# Fitting a minibinder to a Nudix hydrolase surface

The surface this binder covers on its target, a Nudix hydrolase domain-containing protein from Bacteroidota, combines strands bearing aromatic and polar side chains, a glutamate-rich helix, and loops that mix charged with hydrophobic residues. The 94-residue minibinder meets it mainly through helix 4, with further contacts from helix 2.

Target sequence: MNFCSNCGSDALKWEIPLGDNRPRYQCSNCGTIFYQNPKIVVGCLALWEGKVLLCKRGIEPRKGLWNLPAGYLENGETVESGALRELWEEAGAKLKLWHQHTLYSLTHVNQVYIHFIGDLIEGKHHAGEETLDSQLFAPEDIPWSSIAFTSTEFAIRRYLESDTTPDTPIVHLGEYIPK

Starting binder: QPRDFEELIEMLERELREMYEVRERARRGELSPRELEEKREDFERFLRYAQRQFDLIENSPEWRRRRRERRDRRREFQAELFLFELYKIFDDIF

Predicted complex (target, then binder):
């Protein structure tokens, strides 16, 4: 932030405002405080005949590794509709939604991941623009050493290790713990 | 200084390659404790700089006008994934 978006001044400071507990960008000219909050990433664990849909990443970082379809929640969307949109964009797939499956915190990058779980409609999928391949994996074939992110591994493992069904709306809480 | 997320991504990608090389050298015992400490300080400085540049781009007037495009939103998300990867590899080395 080079200029205050309220008054146009270049007199920005990075300090803890009076009565606050965290540093914020603050304009010294007009007093406007700019808050930055965590972003929400939404995605899907899509299932078909006991298999898990994964998408091979077509862009860096971790190009060529497997991931669950996910991206930023947009203004005006519910978390469910955003997750379904990302599934469609990345894998050309639609989901008969069961429920929320995971909530995963990444405090180092100020993100919250929410994955939904459900049945892939008609078993149909295809690689989207930034996806090299989309594939259904039986649990024993999941390429664990080639999973792109810990949030994806967490979502898959919690499904495989639990009795998750359409009628058991348990949300698994997780977090990335550095070292 | 990067003006948009595409330029930021290029900078992040170069630094990520450097971190992978340092990790491999460290694993082979090719870096002294002093050299490792120097690398740690350099990477910490870069991570703080990179996070600040991300915040500046995200709040810039130019980006606020562009982010209605799905491709531009994907580049913002891609930059954040790079930042996460840099933090992860930093913790792996140090």

All structures and binding outcomes here are computed predictions, not measurements. Each variant is compared with the parent sequence, meaning the best design so far.

## Helix 2 and the target's N-terminus

What is the predicted effect of Q51H+L56E on binding?

Result: Neutral. Binder Leu56 rests against target Met1, and glutamate gives up that contact, while the new His51 only grazes target His108. The Met1 contact seems dispensable, and the parent sequence stays.

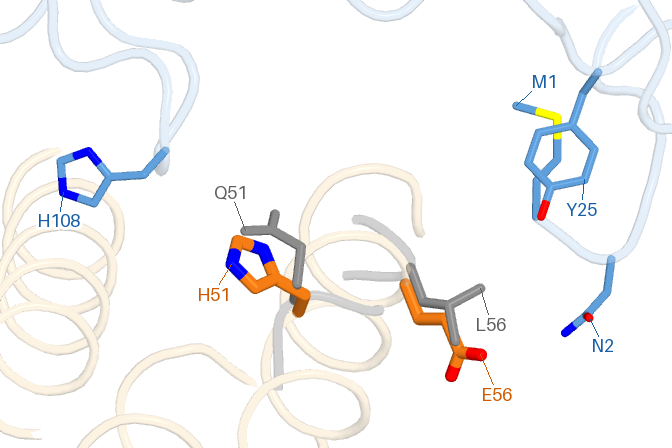
L56E and Q51H near target Met1, Asn2, Tyr25 and His108, with old side chains gray, new ones orange and target residues blue. Only one of the repeated predictions is pictured each time, with dashes for its possible hydrogen bonds; the discussion ignores those that don't recur across predictions.

## Charges and packing along helix 4

What verdict would you give R74K+E85K?

Result: Unfavourable; predicted binding drops sharply. In the parent sequence, binder Arg74 pairs with target Glu89, and binder Glu85 with target Arg62. The variant cannot be placed reliably on the target. Lys85 would put like charges together, but lysine at 74 also offers fewer hydrogen bonds than arginine, so either could be responsible.

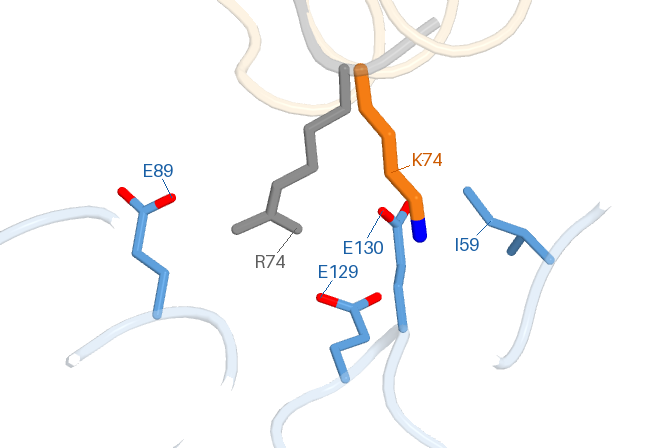
R74K, overlaid on the parent's pose, with target Ile59, Glu89, Glu129 and Glu130.

Claim: R75L+E85Q is a better predicted binder than the parent sequence. Agree or disagree?

Result: Disagree; it fares far worse. Uncharged side chains cannot keep the salt bridges from binder Arg75 to target Glu130 and from binder Glu85 to target Arg62. With no dependable model of the complex, though, we cannot tell whether those losses are the cause.

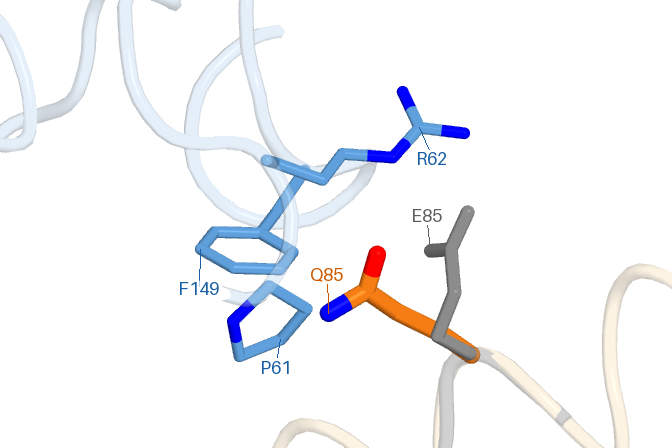
E85Q, overlaid on the parent's pose, with target Pro61, Arg62 and Phe149.

Is L81M+F82H+K88G+D91T harmful or helpful?

Result: Very harmful, the prediction says. Binder Leu81 and Phe82 originally lie against target Pro61, Lys88 near target Arg62, and Asp91 against target Pro178. No clear binding mode remains. Glycine may destabilize the helix, but its effect cannot be separated from the altered packing.

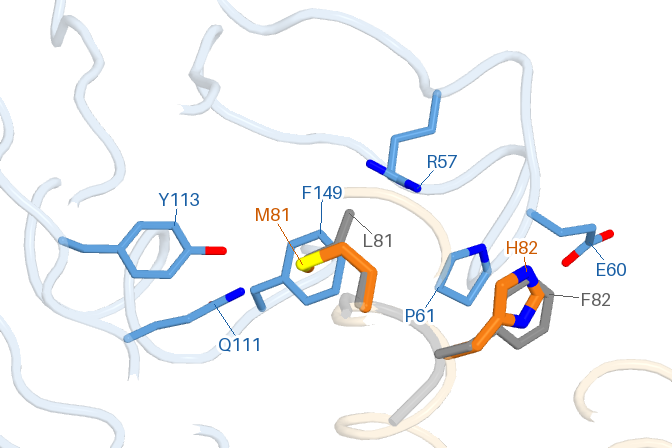
L81M and F82H with target Arg57, Glu60, Pro61 and Phe149.

Would you expect E58K+R74G+F82W+E85Y to loosen the binder's hold?

Result: Yes, the modelled hold loosens greatly. The substitutions remove salt-bridge partners for target Lys39, Glu89 and Arg62, and enlarge the ring beside target Pro61. The binder's placement becomes uncertain, and no single substitution can take the blame.

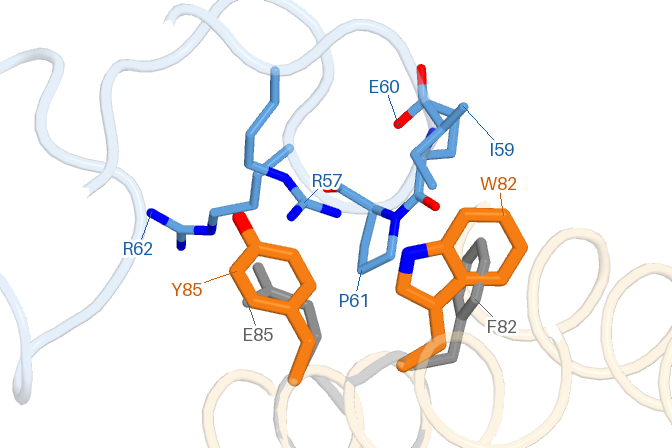
E85Y and F82W, overlaid on the parent's pose, with target Glu60, Pro61 and Arg62.

## Helices 1 and 2 against the target's loops

What does E13Q+L56D do to predicted binding?

Result: Little; it is about level. Binder position 13 still only brushes target Glu60, while Asp56 trades packing against target Met1 for a hydrogen bond to its backbone. Some packing elsewhere is lost without evident cost, and the starting design remains the parent sequence.

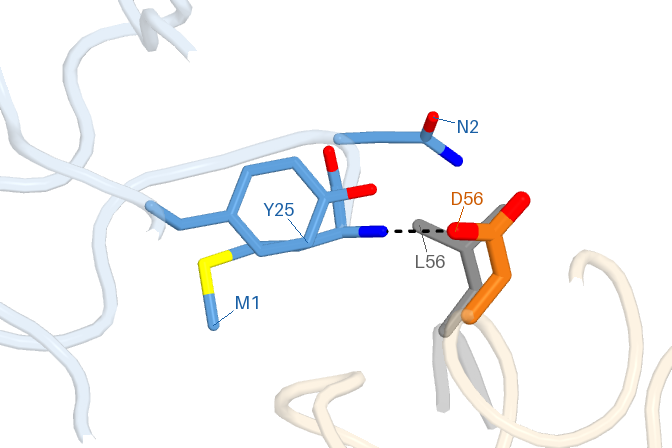
L56D with target Met1, Asn2 and Tyr25.

## Helix 4 across the strands and loops

What is your verdict on E76W+D91V?

Result: Unfavourable; computed binding falls steeply. Binder Glu76 pairs with target Lys39 and leans on target Tyr72, while Asp91 meets target Pro178. The variant finds no convincing position. Tryptophan may be too bulky at 76, although valine's share is unknown.

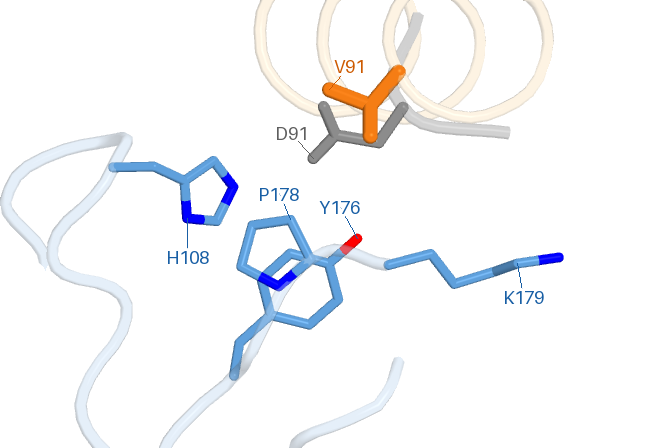
D91V with target His108, Tyr176, Pro178 and Lys179.

Suppose someone claims that F82I+D91F beats the parent sequence. Do you agree?

Result: Agree; it is predicted to bind better and becomes the parent sequence. Binder Ile82 keeps phenylalanine's contacts with target Glu60 and Pro61, whereas Phe91 loses target Pro178 and has no steady partner. Elsewhere, binder Leu16 reaches target Glu60, and binder Glu80 pairs with target Lys39. A smaller residue at 82 may let its neighbours settle differently, but neither substitution is tested alone.

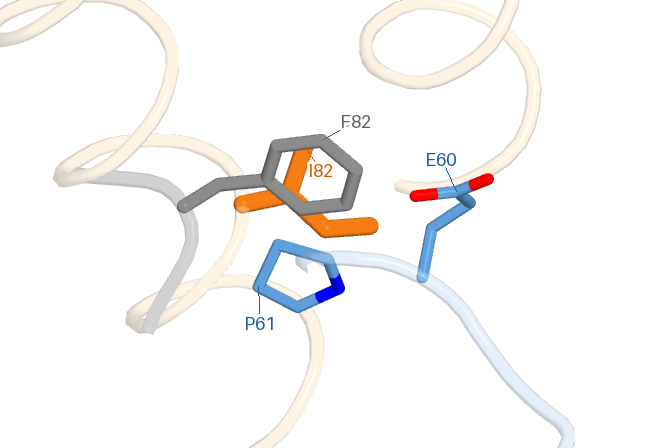
F82I with target Glu60 and Pro61.

Does Q78R+L83I help or harm?

Result: It harms predicted binding, apparently. Binder Arg78 still lies against target Ile59 but lacks glutamine's hydrogen bond to the backbone of target Glu60. Binder position 83 has no steady contact before or after. Glutamine may fit this loop better, or the β-branched isoleucine may suit the helix less.

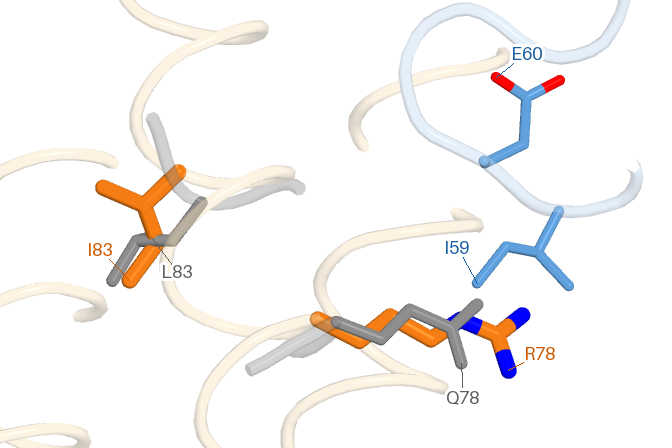
Q78R and L83I with target Ile59 and Glu60.

Would you expect a looser hold from E13L+R73E+F77I+E85D?

Result: Yes, much looser in the prediction. Binder Phe77 covers target Val41, Gly71 and Tyr72, a patch that may need a flat ring. R73E turns a salt bridge with target Glu74 into likely repulsion, and E85D shortens the reach toward target Arg62. No trustworthy complex emerges to distinguish these explanations.

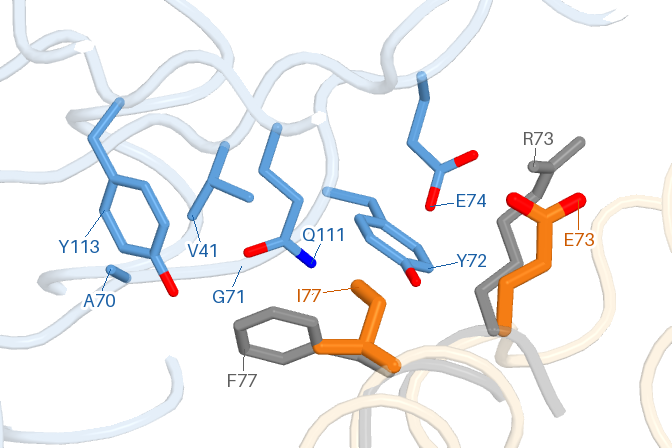
F77I and R73E, overlaid on the parent's pose, with target Val41, Gly71, Tyr72 and Glu74.

Which word describes the predicted effect of L56V+R73E+E76V+F77N?

Result: Negative, and strongly so. The binder again reverses the charge facing target Glu74 and loses its Phe77 ring, and now also gives up Glu76's bridge to target Lys39. Its position is unresolved. Suspicion falls on binder positions 73 and 77, though they change together both times.

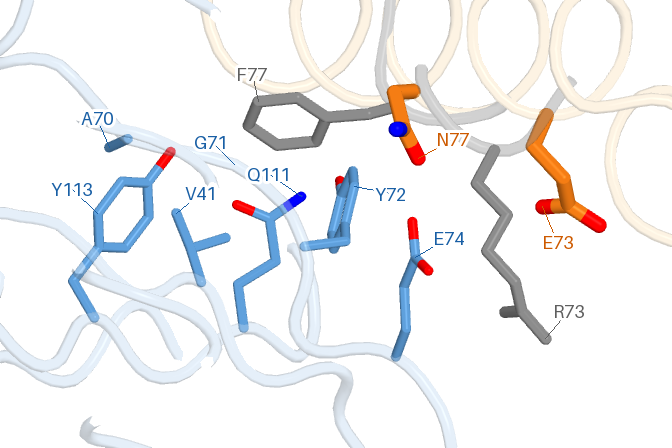
F77N and R73E with target Val41, Tyr72, Glu74 and Tyr113.

How would you judge R74K+Q78W+E80Y+K88Y?

Result: Unfavourable; expected binding goes far down. In this parent sequence, binder Arg74 engages target Glu86, Glu89, Glu90 and Glu130, a network lysine may struggle to reproduce. Bulky rings also replace the binder's hydrogen-bonding Gln78 and Glu80. Without a reliable placement, the cause stays open.

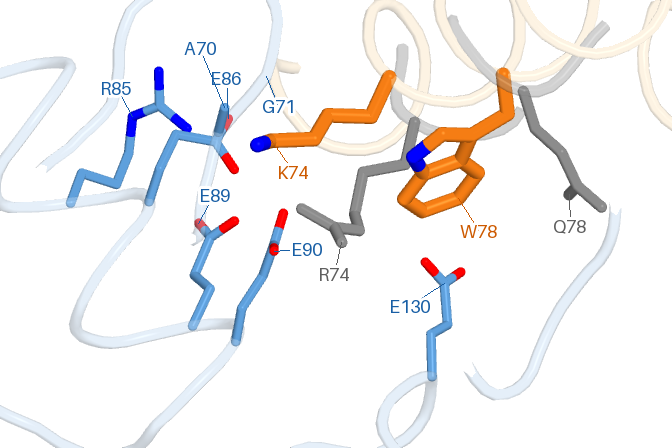
Q78W and R74K, overlaid on the parent's pose, with target Glu86, Glu89, Glu90 and Glu130.

Claim: Y20R+E58Q+N59D+L81Q improves on the parent sequence. Agree or disagree?

Result: Disagree; modelled binding is far worse. Binder Arg20 gains a salt bridge to target Glu60, and Asp59 a hydrogen bond to the backbone of target Met1. However, binder Gln58 loses the bridge to target Lys39, Gln81 loses touch with target Phe149, and Arg74 now sits near the like-charged target Arg85. These costs may outweigh the new bonds.

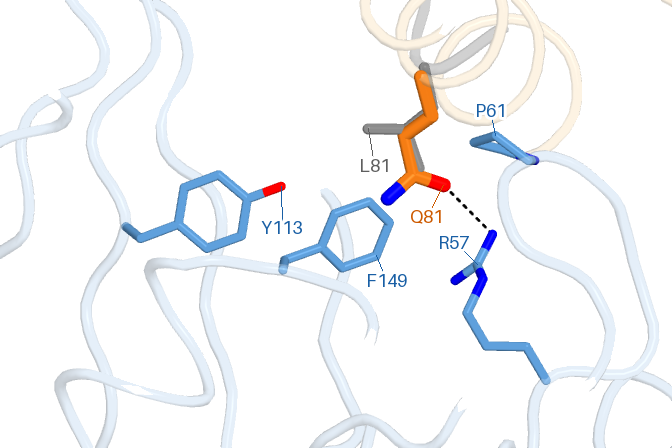
L81Q with target Arg57, Pro61, Tyr113 and Phe149.

Is Q51H+E76A+E80S+L81Q harmful or helpful?

Result: Helpful, by prediction, and all four substitutions carry forward. Binder His51 gains a hydrogen bond to the backbone of target His108. Ala76 and Ser80 give up bridges to target Lys39, but serine keeps the hydrogen bonds to target Tyr72 and Gln111. Binder Gln81 retains leucine's packing and adds a hydrogen bond to target Arg57. Since Q51H and L81Q appear earlier without a gain, context seems to matter; smaller neighbours may let glutamine seat properly.

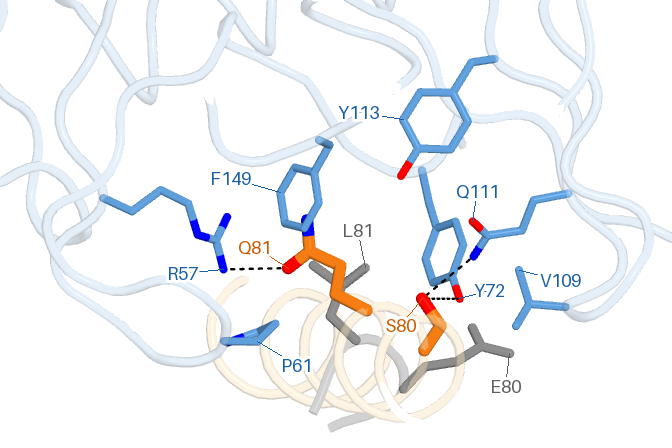
L81Q and E80S with target Arg57, Tyr72, Gln111 and Phe149.

## The flanking helices and the two ends of helix 4

Would you expect M11L+E13L+L56E to loosen the hold?

Result: No, the predicted hold tightens, giving a new parent sequence. Binder Leu13 settles against target Glu60, while Leu11 makes no steady target contact and Glu56 exchanges packing on target Asn2 for glancing contacts. Replacing an acid near Glu60 with a nonpolar side chain plausibly helps, though it is not isolated here.

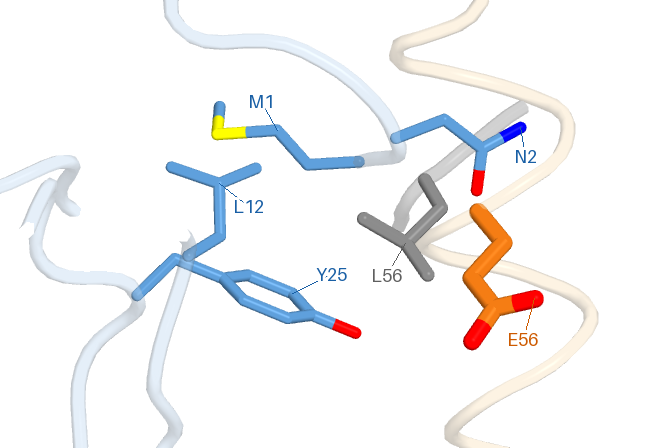
L56E with target Met1, Asn2, Leu12 and Tyr25.

What is the computed effect of H51D+R73Y+R75Y?

Result: Negative, by a wide margin. The binder loses the histidine that bonds to target His108 and the arginines that pair with target Glu74 and Glu130. No well-defined complex is predicted. Shedding so much positive charge may suit this acidic region poorly.

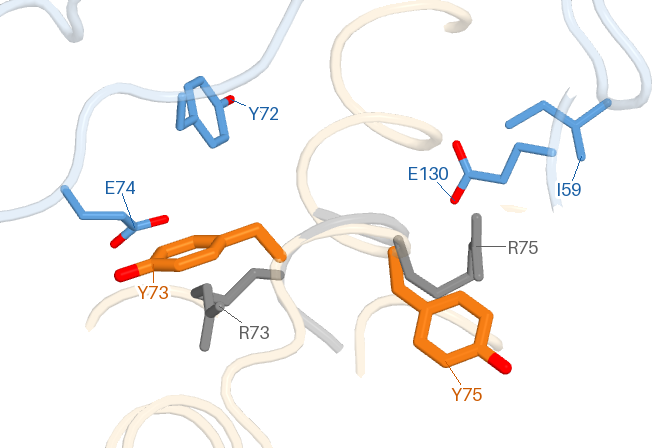
R73Y and R75Y, overlaid on the parent's pose, with target Ile59, Tyr72, Glu74 and Glu130.

What verdict would you give R75Y+E85V?

Result: Neutral; predicted binding is about flat, and the parent sequence stays. The bridges these positions make to target Glu130 and Arg62 disappear, yet binder Val85 still nestles against target Pro61 and Arg62, and binder Phe84 gains contact with target Phe149. Neither bridge appears essential here, which points toward positions 51 and 73 in the preceding variant.

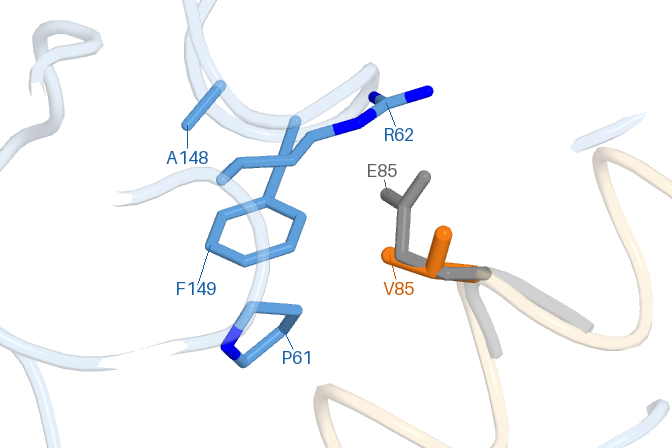
E85V with target Pro61, Arg62, Ala148 and Phe149.

Claim: R75Y+Q78R+I82L+F91Q outdoes the parent sequence. Agree or disagree?

Result: Disagree; it is predicted to bind far worse. Binder Phe91, by now resting on target His108 and Pro178, gives way to a glutamine that meets target Lys179 instead. Binder Leu83 and Tyr87 lose target Val109, and binder Phe77 loses target Tyr113. Tyr75 again drops a salt bridge, while Arg78 and Leu82 preserve their positions' contacts, so the lost packing is a plausible cause.

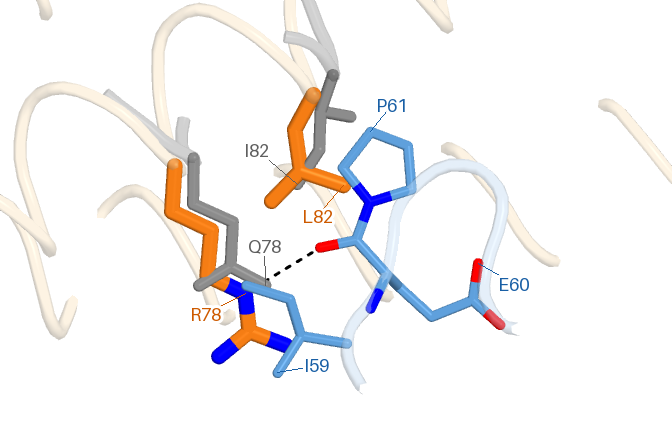
Q78R and I82L with target Ile59, Glu60 and Pro61.

## The whole interface

The best design carries M11L+E13L+Q51H+L56E+E76A+E80S+L81Q+F82I+D91F and is predicted to bind far better than the start.

Its sequence: QPRDFEELIELLLRELREMYEVRERARRGELSPRELEEKREDFERFLRYAHRQFDEIENSPEWRRRRRERRDRRRAFQASQILFELYKIFFDIF

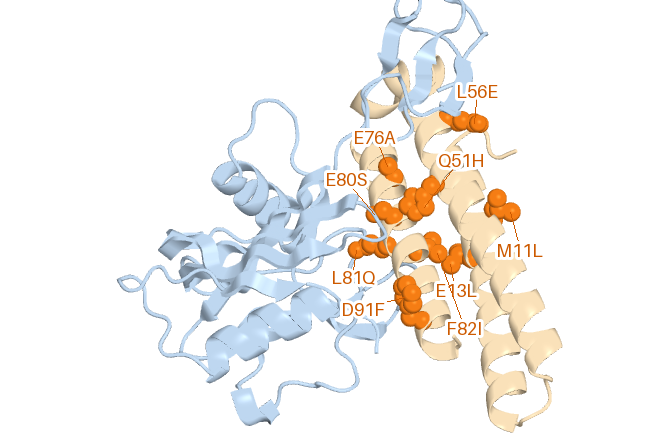
The final complex, with the target pale blue, the binder pale orange and side chains that differ from the start as orange spheres.

What does this target want? Substitutions always come in groups here, so preferences at single positions are inferences. The predictions favour arginines at binder positions 73 and 74 facing the target's glutamates, followed by Phe77 lying across target Val41, Gly71 and Tyr72. They favour small residues at 76 and 80 together with Gln81, which both packs and hydrogen-bonds.

Along the target's Ile59 to Pro61 loop, the favoured binder offers Gln78 and nonpolar Leu13 and Ile82. Its Leu83, Phe84, Tyr87 and Phe91 cover the patch around target Val109 and Pro178, while His51 and Glu58 supply polar links from helix 2. Binder position 56 is tolerant, and 75 and 85 can shed their charges in at least one combination.

The predictions argue against combinations that put an acid at binder position 73, replace Arg74, remove the ring at 77, crowd 76, 78 or 80 with bulky side chains, or introduce glycine into helix 4.